Substitutions in a minibinder against a bacterial Mrr domain-containing protein

The target is a bacterial restriction endonuclease type IV Mrr domain-containing protein: MRHPNQFKVNDAWIAFRLNDAPIITEQNGDFDCIALMDAASCYILGMEMYSSRATGPSAQESRRLLLQGQGREGKLPQRLFVAEGYVAGAMYQEAARLNIEVITVSEDELLVFIGDARDGFKERFGRTQ

The starting design is a 63-residue minibinder: SYEEMLERIEEELRYLFRRLRRASSARSLHVLLSNIVTVWNALWDHEFYGDSSGFEEYMRKNR

Computed backbone of the complex, before any changes:
């Protein structure tokens, strides 16, 4: 993993958990949010919510997330980076179905890309009622 | 001004998150998430490039 300046747009995406604490809803239980980011631009390409009790997003949720990215970027990337130890559920299988190479890296290596997004979410939304 | 626009974008994000917490259907959840992505990227554009055109387009279509 390197810095965003080392990537071209649509070269690689990053799938990551956006929330630190579960997102609590009034009617539907608690959720985690998986987000998709372009490694070069650091723009968010999509978001999906899934139950905090699940082992990650479902196949349908994972496919919807990848299709959100495809819709915003016009094509799919060659690579998808995911942190070691992140339970991304069916995302691994759905990315593989689309010929996207999934590469696991340390979370510390991802922070240069995703850290501001996570900090911004935590400061504005993850702790507020 | 730069600060006034920042506050407007942040207010819209807070509004969308409040609606997300109250969402009662899968369809409304998907629309809210799509709007959150749009406004989140608009915040990024404003903070780092001073460009609010994406946010203004969003507000025109949704408000």
């Amino acid at each position: 993993m390197r810095h965003p300046n080392q990537f071209k747009v649509n070269d690689a995406w990053i799938a990551f958990r956006l929330n630190d604490a579960p997102i609590i809803t009034e009617q539907n239980g608690d959720f985690d949010c998986i987000a998709l980011m372009d490694a070069a631009s650091c723009y968010i390409l999509g978001m999906e919510m899934y139950s905090s009790r699940a082992t990650g997003p479902s196949a349908q949720e994972s496919r919807r997330l990848l299709l959100q990215g495809q819709g915003r970027e016009g094509k799919l990337p060659q690579r998808l980076f995911v942190a070691e130890g992140y339970v991304a559920g069916a995302m691994y299988q759905e990315a593989a179905r689309l010929n996207i190479e999934v590469i696991t890296v340390s979370e510390d290596e991802l922070l240069v890309f995703i850290g501001d997004a996570r900090d911004g979410f935590k400061e504005r939304f993850g702790r507020t009622q | 001004s730069y600060e006034e626009m920042l506050e407007r974008i942040e207010e819209e994000l807070r509004y969308l998150f409040r609606r997300l917490r109250r969402a009662s259907s899968a369809r409304s959840l998907h629309v809210l998430l799509s709007n959150i992505v749009t406004v989140w990227n608009a915040l990024w554009d404003h903070e780092f490039y001073g460009d609010s055109s994406g946010f203004e387009e969003y507000m025109r279509k949704n408000r």

The site on the target combines a strand and the loop before it (Ser41 to Met49) with a helix bearing Ala117, Gly120, Phe121, Arg124 and Phe125. A loop around Glu26 and the helical residues Arg64 and Arg72 complete it. Binder helix 1 lies mainly against target Phe121, Arg124 and Phe125, while helix 2 follows the strand. All structures and binding effects described here are computer predictions, not measurements. Each mutant is made from, and compared with, the incumbent, the best design so far.

1. L13W ranks worse than the starting design. Binder Leu13, in helix 1, rests against target Phe125, whereas the tryptophan meets Phe121 and Arg124 instead. The large indole probably fits poorly in a space that suits leucine.

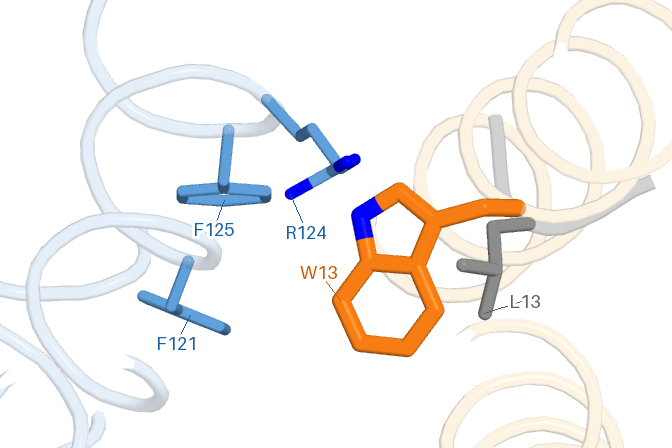
L13W with target Phe121, Arg124 and Phe125, showing the old side chain in gray, the new one in orange and target residues in blue. The close-ups each come from a single predicted structure, whose polar contacts are dashed; a bond that most other predictions lack is treated as absent in the text.

2. R22K leaves the ranking about the same and is not kept. Binder Arg22, at the end of helix 1, lies against target Glu26 and forms a salt bridge with it. Lysine keeps the contact without the bridge, which suggests that this ion pair adds little.

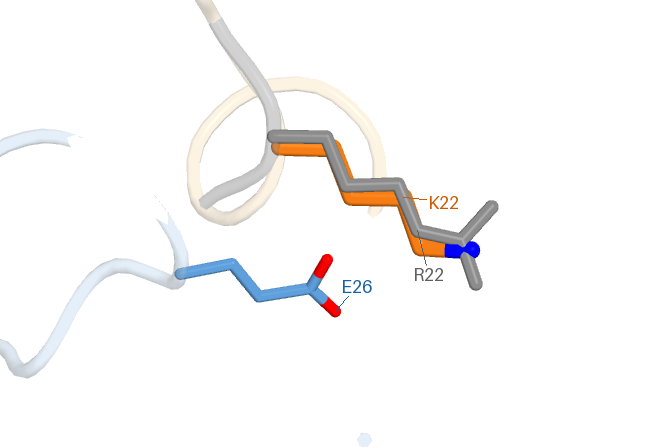
R22K beside target Glu26.

3. F17H is computed to be roughly neutral, and the incumbent stays. Binder Phe17, in helix 1, contacts target Phe121 and Phe125. Histidine retains Phe125 and hydrogen-bonds to the backbone of target Arg124, while binder Leu29 and Ile36 gain contacts with target Met49 and Phe125, respectively. These gains may offset the loss of Phe121.

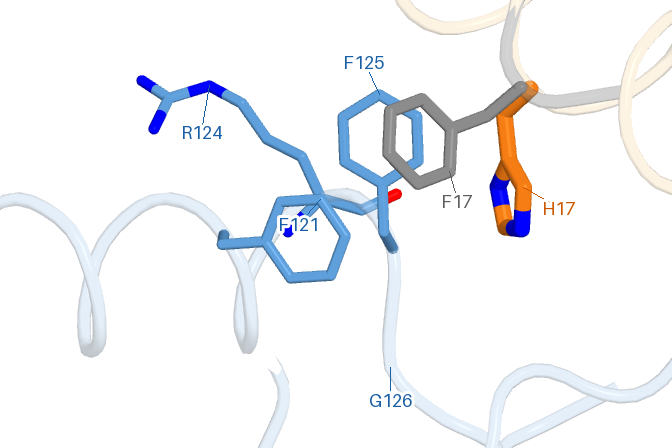
F17H among target Phe121, Arg124, Phe125 and Gly126.

4. The charge reversal E47R has little predicted effect and is set aside. Binder Glu47, in helix 2, forms a salt bridge with target Arg124. Arginine pairs with target Asp116 instead but sits near the positive charge of Arg124, and the backbone hydrogen bond from binder Ser34 to target Arg72 disappears. One ion pair appears to stand in for the other.

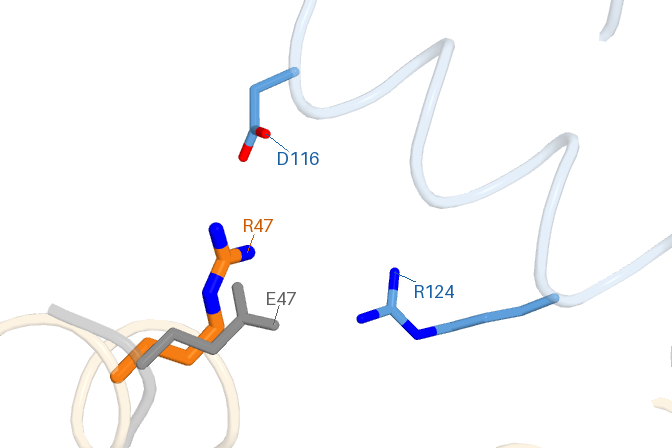
E47R with target Asp116 and Arg124.

5. W40I is predicted to destabilize the complex. Binder Trp40, in helix 2, spans target Ile44, Ala117, Gly120 and Phe121, while isoleucine only grazes Ile44 and Met47. Binder Ser34 and Thr38 also lose their hydrogen bonds to target Arg72. The small alanine and glycine likely leave a shallow surface that a broad ring covers better than a short, branched chain.

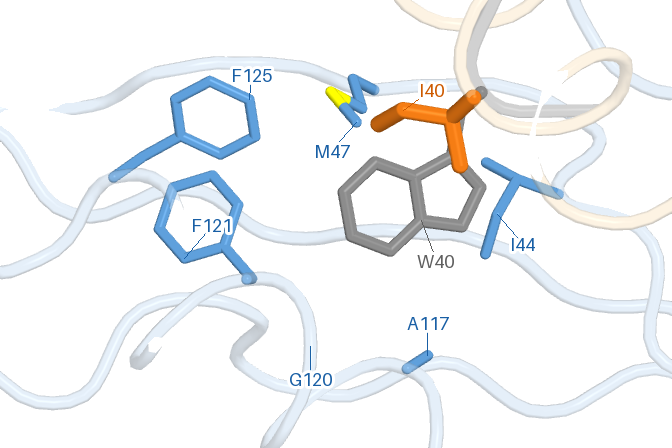
W40I with target Ile44, Met47, Ala117, Gly120, Phe121 and Phe125.

6. E10S is predicted to bind more tightly and becomes the incumbent. In helix 1, the salt bridge from binder Glu10 to target Arg124 gives way to a hydrogen bond and close contact from serine. Binder Arg14 now also touches Arg124, although binder Ser34 loses its bond to target Arg72. A small polar residue may let the target arginine settle more snugly against the helix.

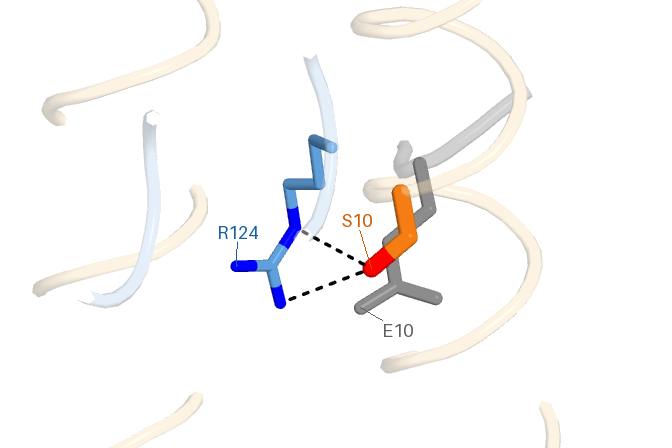
E10S beside target Arg124.

7. V31A/T38I ranks level with the incumbent and is not carried forward. Binder position 31, in helix 2, makes no lasting contact as either residue. Isoleucine lacks the hydroxyl through which binder Thr38 bonds to target Arg72, and binder Val37 also loses touch with that arginine. These interactions with Arg72 seem dispensable.

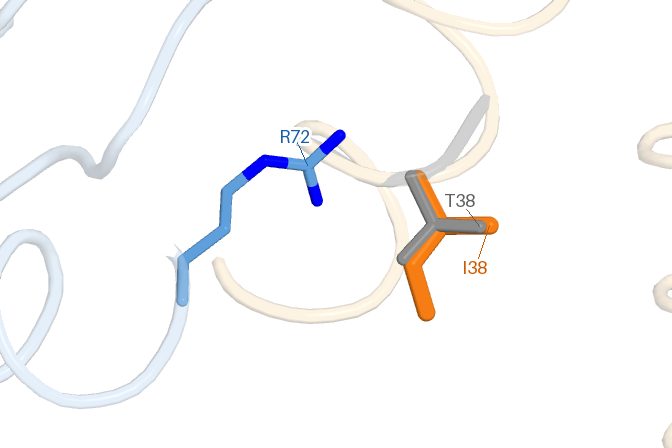
T38I beside target Arg72.

8. R21V/F48R is computed to be favorable, and both substitutions enter the incumbent. Binder Val21, in helix 1, preserves the arginine's contact with target Phe125 and its main-chain hydrogen bond to the Glu26 backbone. In helix 2, a marginal contact from binder Phe48 to target Asp116 becomes a marginal one from Arg48 to target Ser41. The contacts do not explain the gain, and neither substitution can be credited alone.

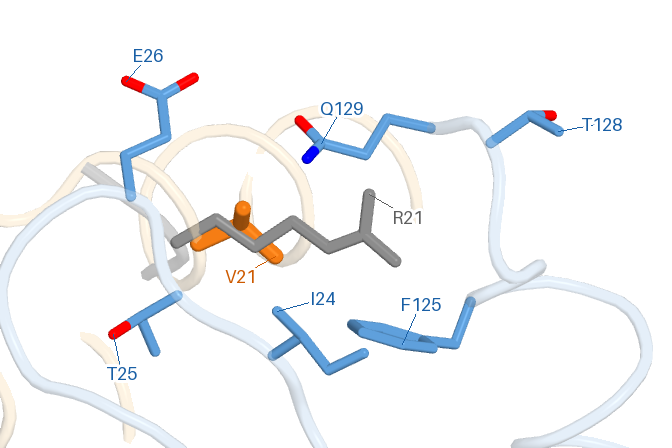
R21V with target Ile24, Thr25, Glu26, Phe125, Thr128 and Gln129.

9. L33A/L43Y ranks far worse. Binder Leu33, in helix 2, covers target Met47, Glu48 and Met49, but alanine reaches only Met47. The new tyrosine lies against target Arg124 and hydrogen-bonds to it, where binder Leu43 hardly made contact. Nearby, binder Trp44 parts from target Ser41 and Cys42, and binder Asp45 no longer rests on target Tyr43. Both reduced cover of the strand and disturbance around the tyrosine may contribute.

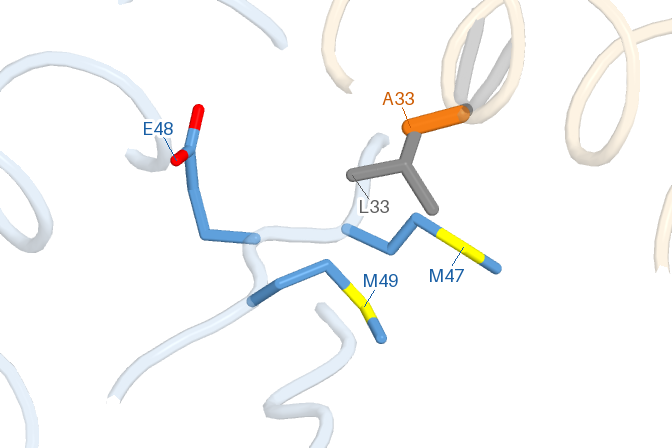
L33A with target Met47, Glu48 and Met49.

10. S10F/S24A is predicted to diminish binding. Phenylalanine at binder position 10 touches target Arg124 but cannot supply the serine's hydrogen bond, and binder Arg14 and Phe17 lose contact with that arginine. In the binder loop, Ala24 gives up faint contacts with target Gln27 and Asn28. Disruption around Arg124 is a plausible cause, though the two substitutions are not separated.

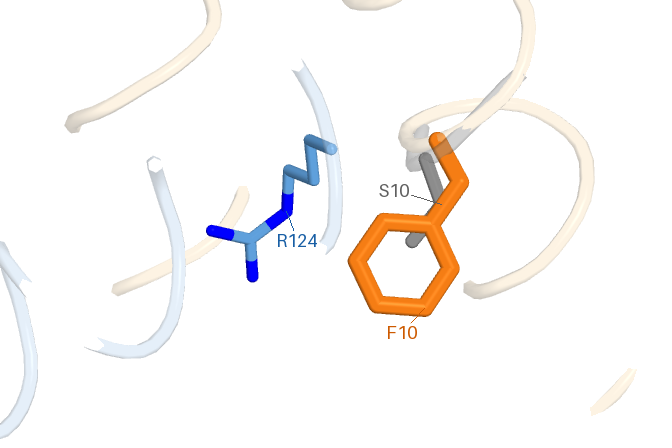
S10F beside target Arg124.

11. The L33A/L43I mutant is predicted to bind more weakly. Binder Ala33 loses target Glu48 and Met49 and scarcely reaches Met47. Closer contact between binder Ile43 and target Arg124, and new contacts from binder Leu29 to target Asn28 and Phe31, evidently do not compensate. The penalty shared with mutant 9 points to L33A, and its smaller size here suggests that binder position 43 accepts isoleucine more readily than tyrosine.

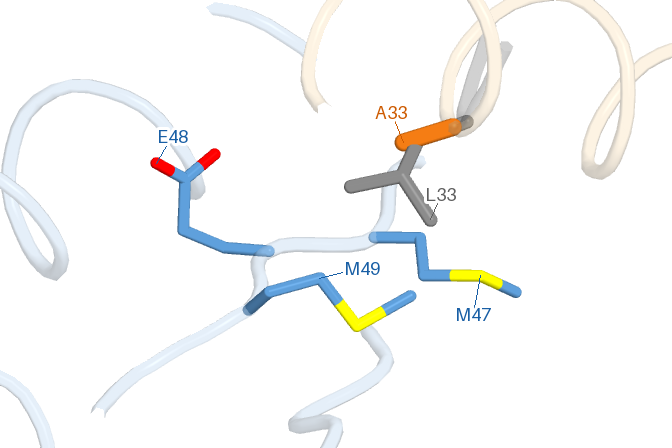
L33A alongside target Met47, Glu48 and Met49.

12. A26S/D45L is computed to be unfavorable. Binder position 26, at the start of helix 2, has no stable target contact before or after. Further along, binder Asp45 both leans on target Tyr43 and hydrogen-bonds to it, whereas leucine only brushes it. Binder Trp44 also loses its bond to the backbone of target Ser41. The missing polar interactions are a likely explanation, although A26S may play a part.

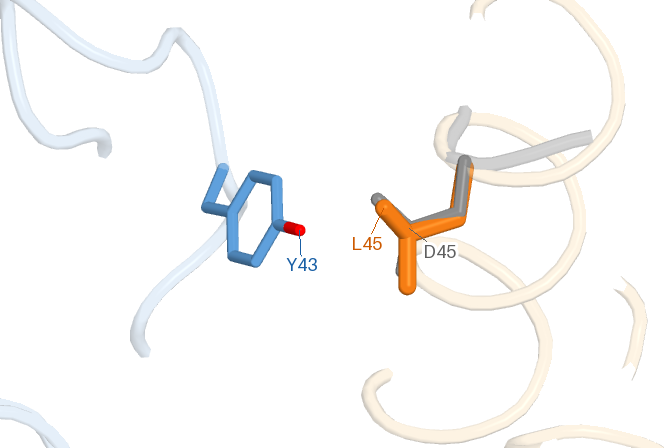
D45L beside target Tyr43.

13. F17L/S24L is predicted to destabilize the complex greatly. Binder Leu17 meets target Phe121, Arg124 and Phe125, as the phenylalanine does. Binder Leu24 replaces the serine's faint loop contacts by pressing against target Thr25, Phe31 and Met49. Meanwhile, target Glu26 loses its backbone bond to binder Val21 and its salt bridge and packing with binder Arg22. The bulkier loop residue may displace this part of the interface, but a cost from F17L cannot be excluded.

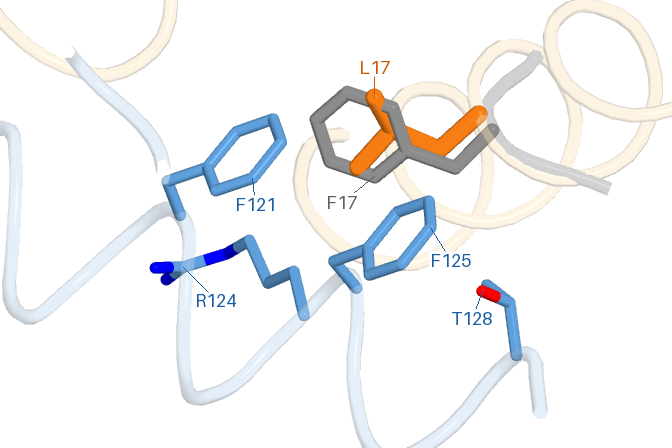
F17L among target Phe121, Arg124, Phe125 and Thr128.

14. W44L is predicted to boost binding and is carried forward. Binder Trp44, in helix 2, contacts target Cys42 and Tyr43 and hydrogen-bonds to the Ser41 backbone, while leucine keeps only Tyr43. Elsewhere, binder Phe17 gains target Thr128 and binder Trp40 loses target Phe121. The smaller side chain may let the helices seat better, but the contacts offer no clear explanation.

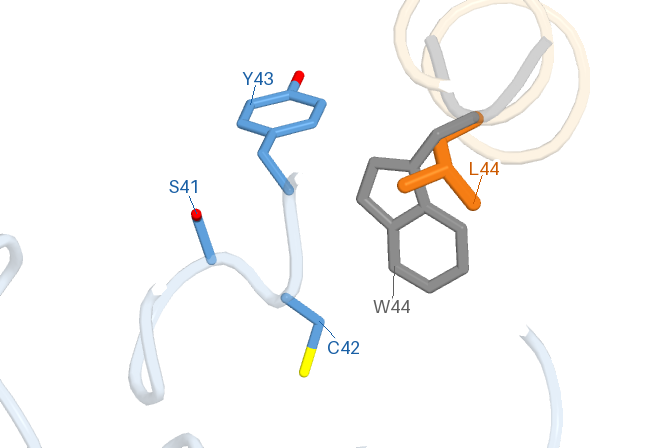
W44L with target Ser41, Cys42 and Tyr43.

15. L33Q ranks worse than the new incumbent. Glutamine keeps target Met47 but loses Met49, and the backbone bond between binder Val21 and target Glu26 also disappears. Together with the two alanine mutants, this single substitution suggests that the methionines need a hydrophobic partner large enough to bridge them.

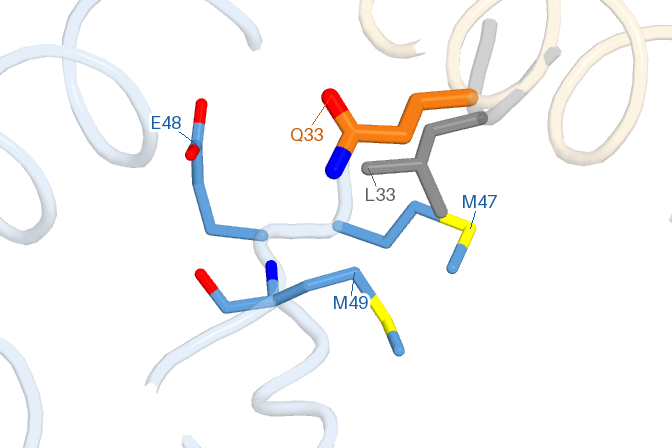
L33Q with target Met47, Glu48 and Met49.

16. With D45P, the design is predicted to bind more weakly. Proline cannot reproduce the hydrogen bond from binder Asp45 to target Tyr43 and makes only glancing contact with that residue. It may also strain helix 2, but the similar result with leucine in mutant 12 supports a role for the lost bond.

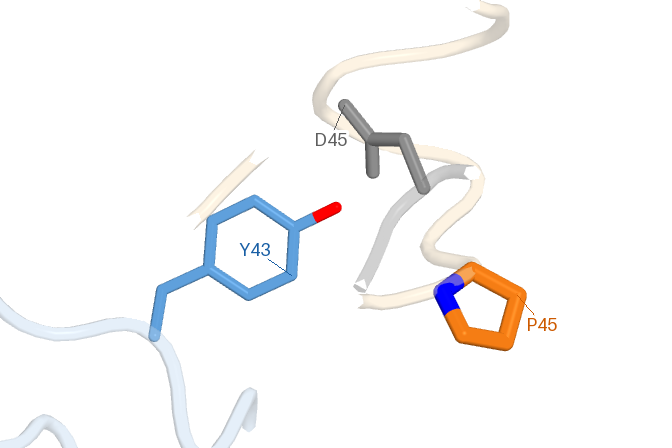
D45P beside target Tyr43.

17. F17M leaves predicted binding essentially unchanged, so binder Phe17 stays. Methionine retains target Phe121, Arg124 and Phe125 and gives up only Thr128. Its flexible, nonpolar chain seems able to cover much the same surface, so an aromatic ring does not appear essential here.

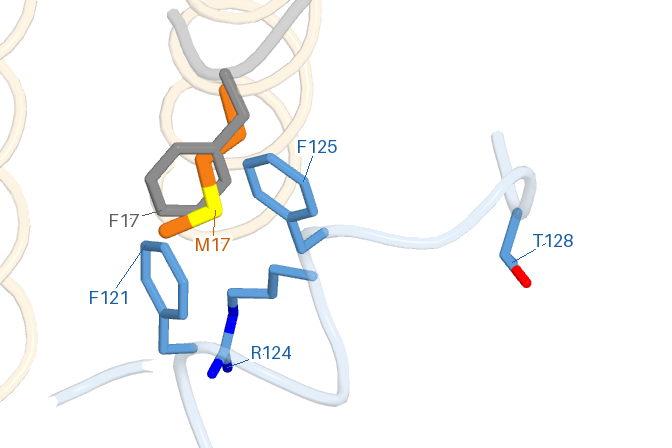
F17M among target Phe121, Arg124, Phe125 and Thr128.

18. S10N ranks on a par with the incumbent and is not adopted. Asparagine preserves the hydrogen bond to target Arg124. Packing against that arginine is lost at binder positions 10, 13 and 14, while binder Glu47 gains a salt bridge to it. The result fits a preference for a compact, uncharged polar residue at position 10.

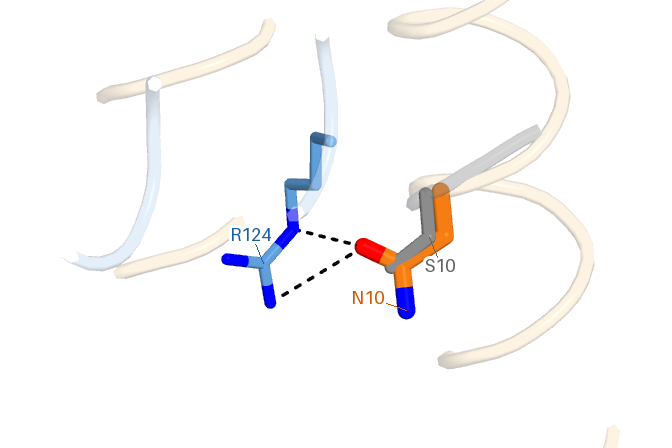
S10N beside target Arg124.

19. W40Y is computed to be about neutral, and the incumbent stands. Tyrosine at binder position 40 still covers target Ile44 and Ala117, though no longer Gly120. Set against the isoleucine of mutant 5, this suggests that a large aromatic face matters more than the indole itself.

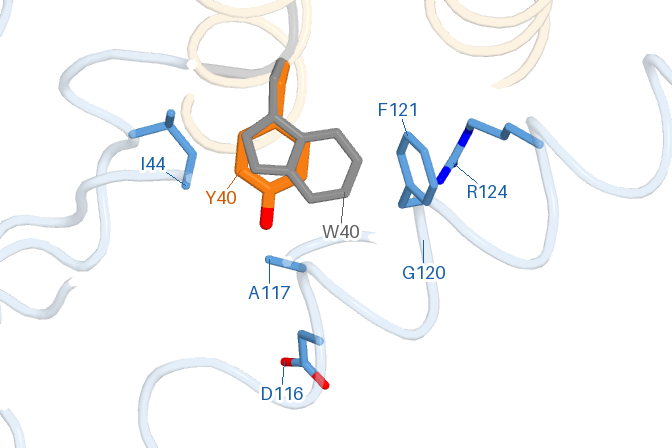
W40Y with target Ile44, Asp116, Ala117, Gly120, Phe121 and Arg124.

The best design overall is mutant 14, which carries E10S/R21V/W44L/F48R. It ranks far better than the starting design, and its interface is predicted with confidence.

Its sequence is: SYEEMLERISEELRYLFRRLVRASSARSLHVLLSNIVTVWNALLDHERYGDSSGFEEYMRKNR

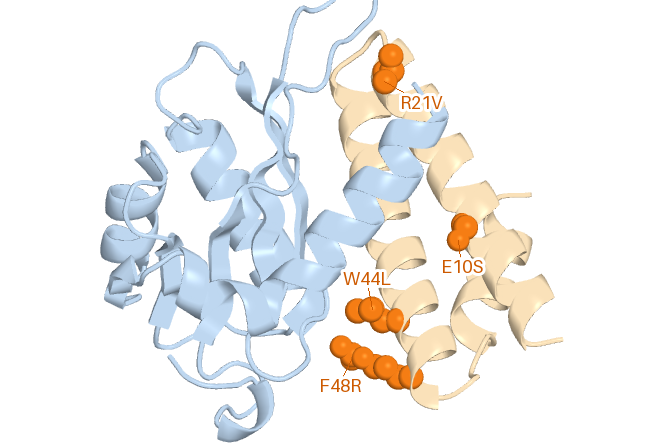
The final complex, with the target in pale blue, the binder in pale orange and the side chains that differ from the start as orange spheres.

For this target, the predictions favor a hydrophobic center on binder helix 2. Leu33 bridges target Met47 and Met49, with binder Ile36 and Val37, both untested, covering the same strand. Binder position 40 is best filled by a large aromatic, tryptophan or tyrosine, over target Ile44 and Ala117. Beside target Tyr43, the favored binder residues are leucine rather than tryptophan at 44 and a hydrogen-bonding aspartate at 45.

On helix 1, the predictions favor serine or asparagine at position 10 to bond with target Arg124, leucine at 13, and phenylalanine, methionine or histidine at 17 against target Phe125. Binder Val21 and Arg48 are supported only as a pair, and the backbone bond from position 21 to target Glu26 appears worth preserving. Individual salt bridges and hydrogen bonds to target Arg72 seem to matter less.

The predictions argue against tryptophan at binder position 13, a small or polar residue at 33, isoleucine at 40 and loss of the hydrogen bond at 45. Phenylalanine at 10, leucine at 17 or 24 and tyrosine at 43 are also suspect, although each appears only in a double mutant.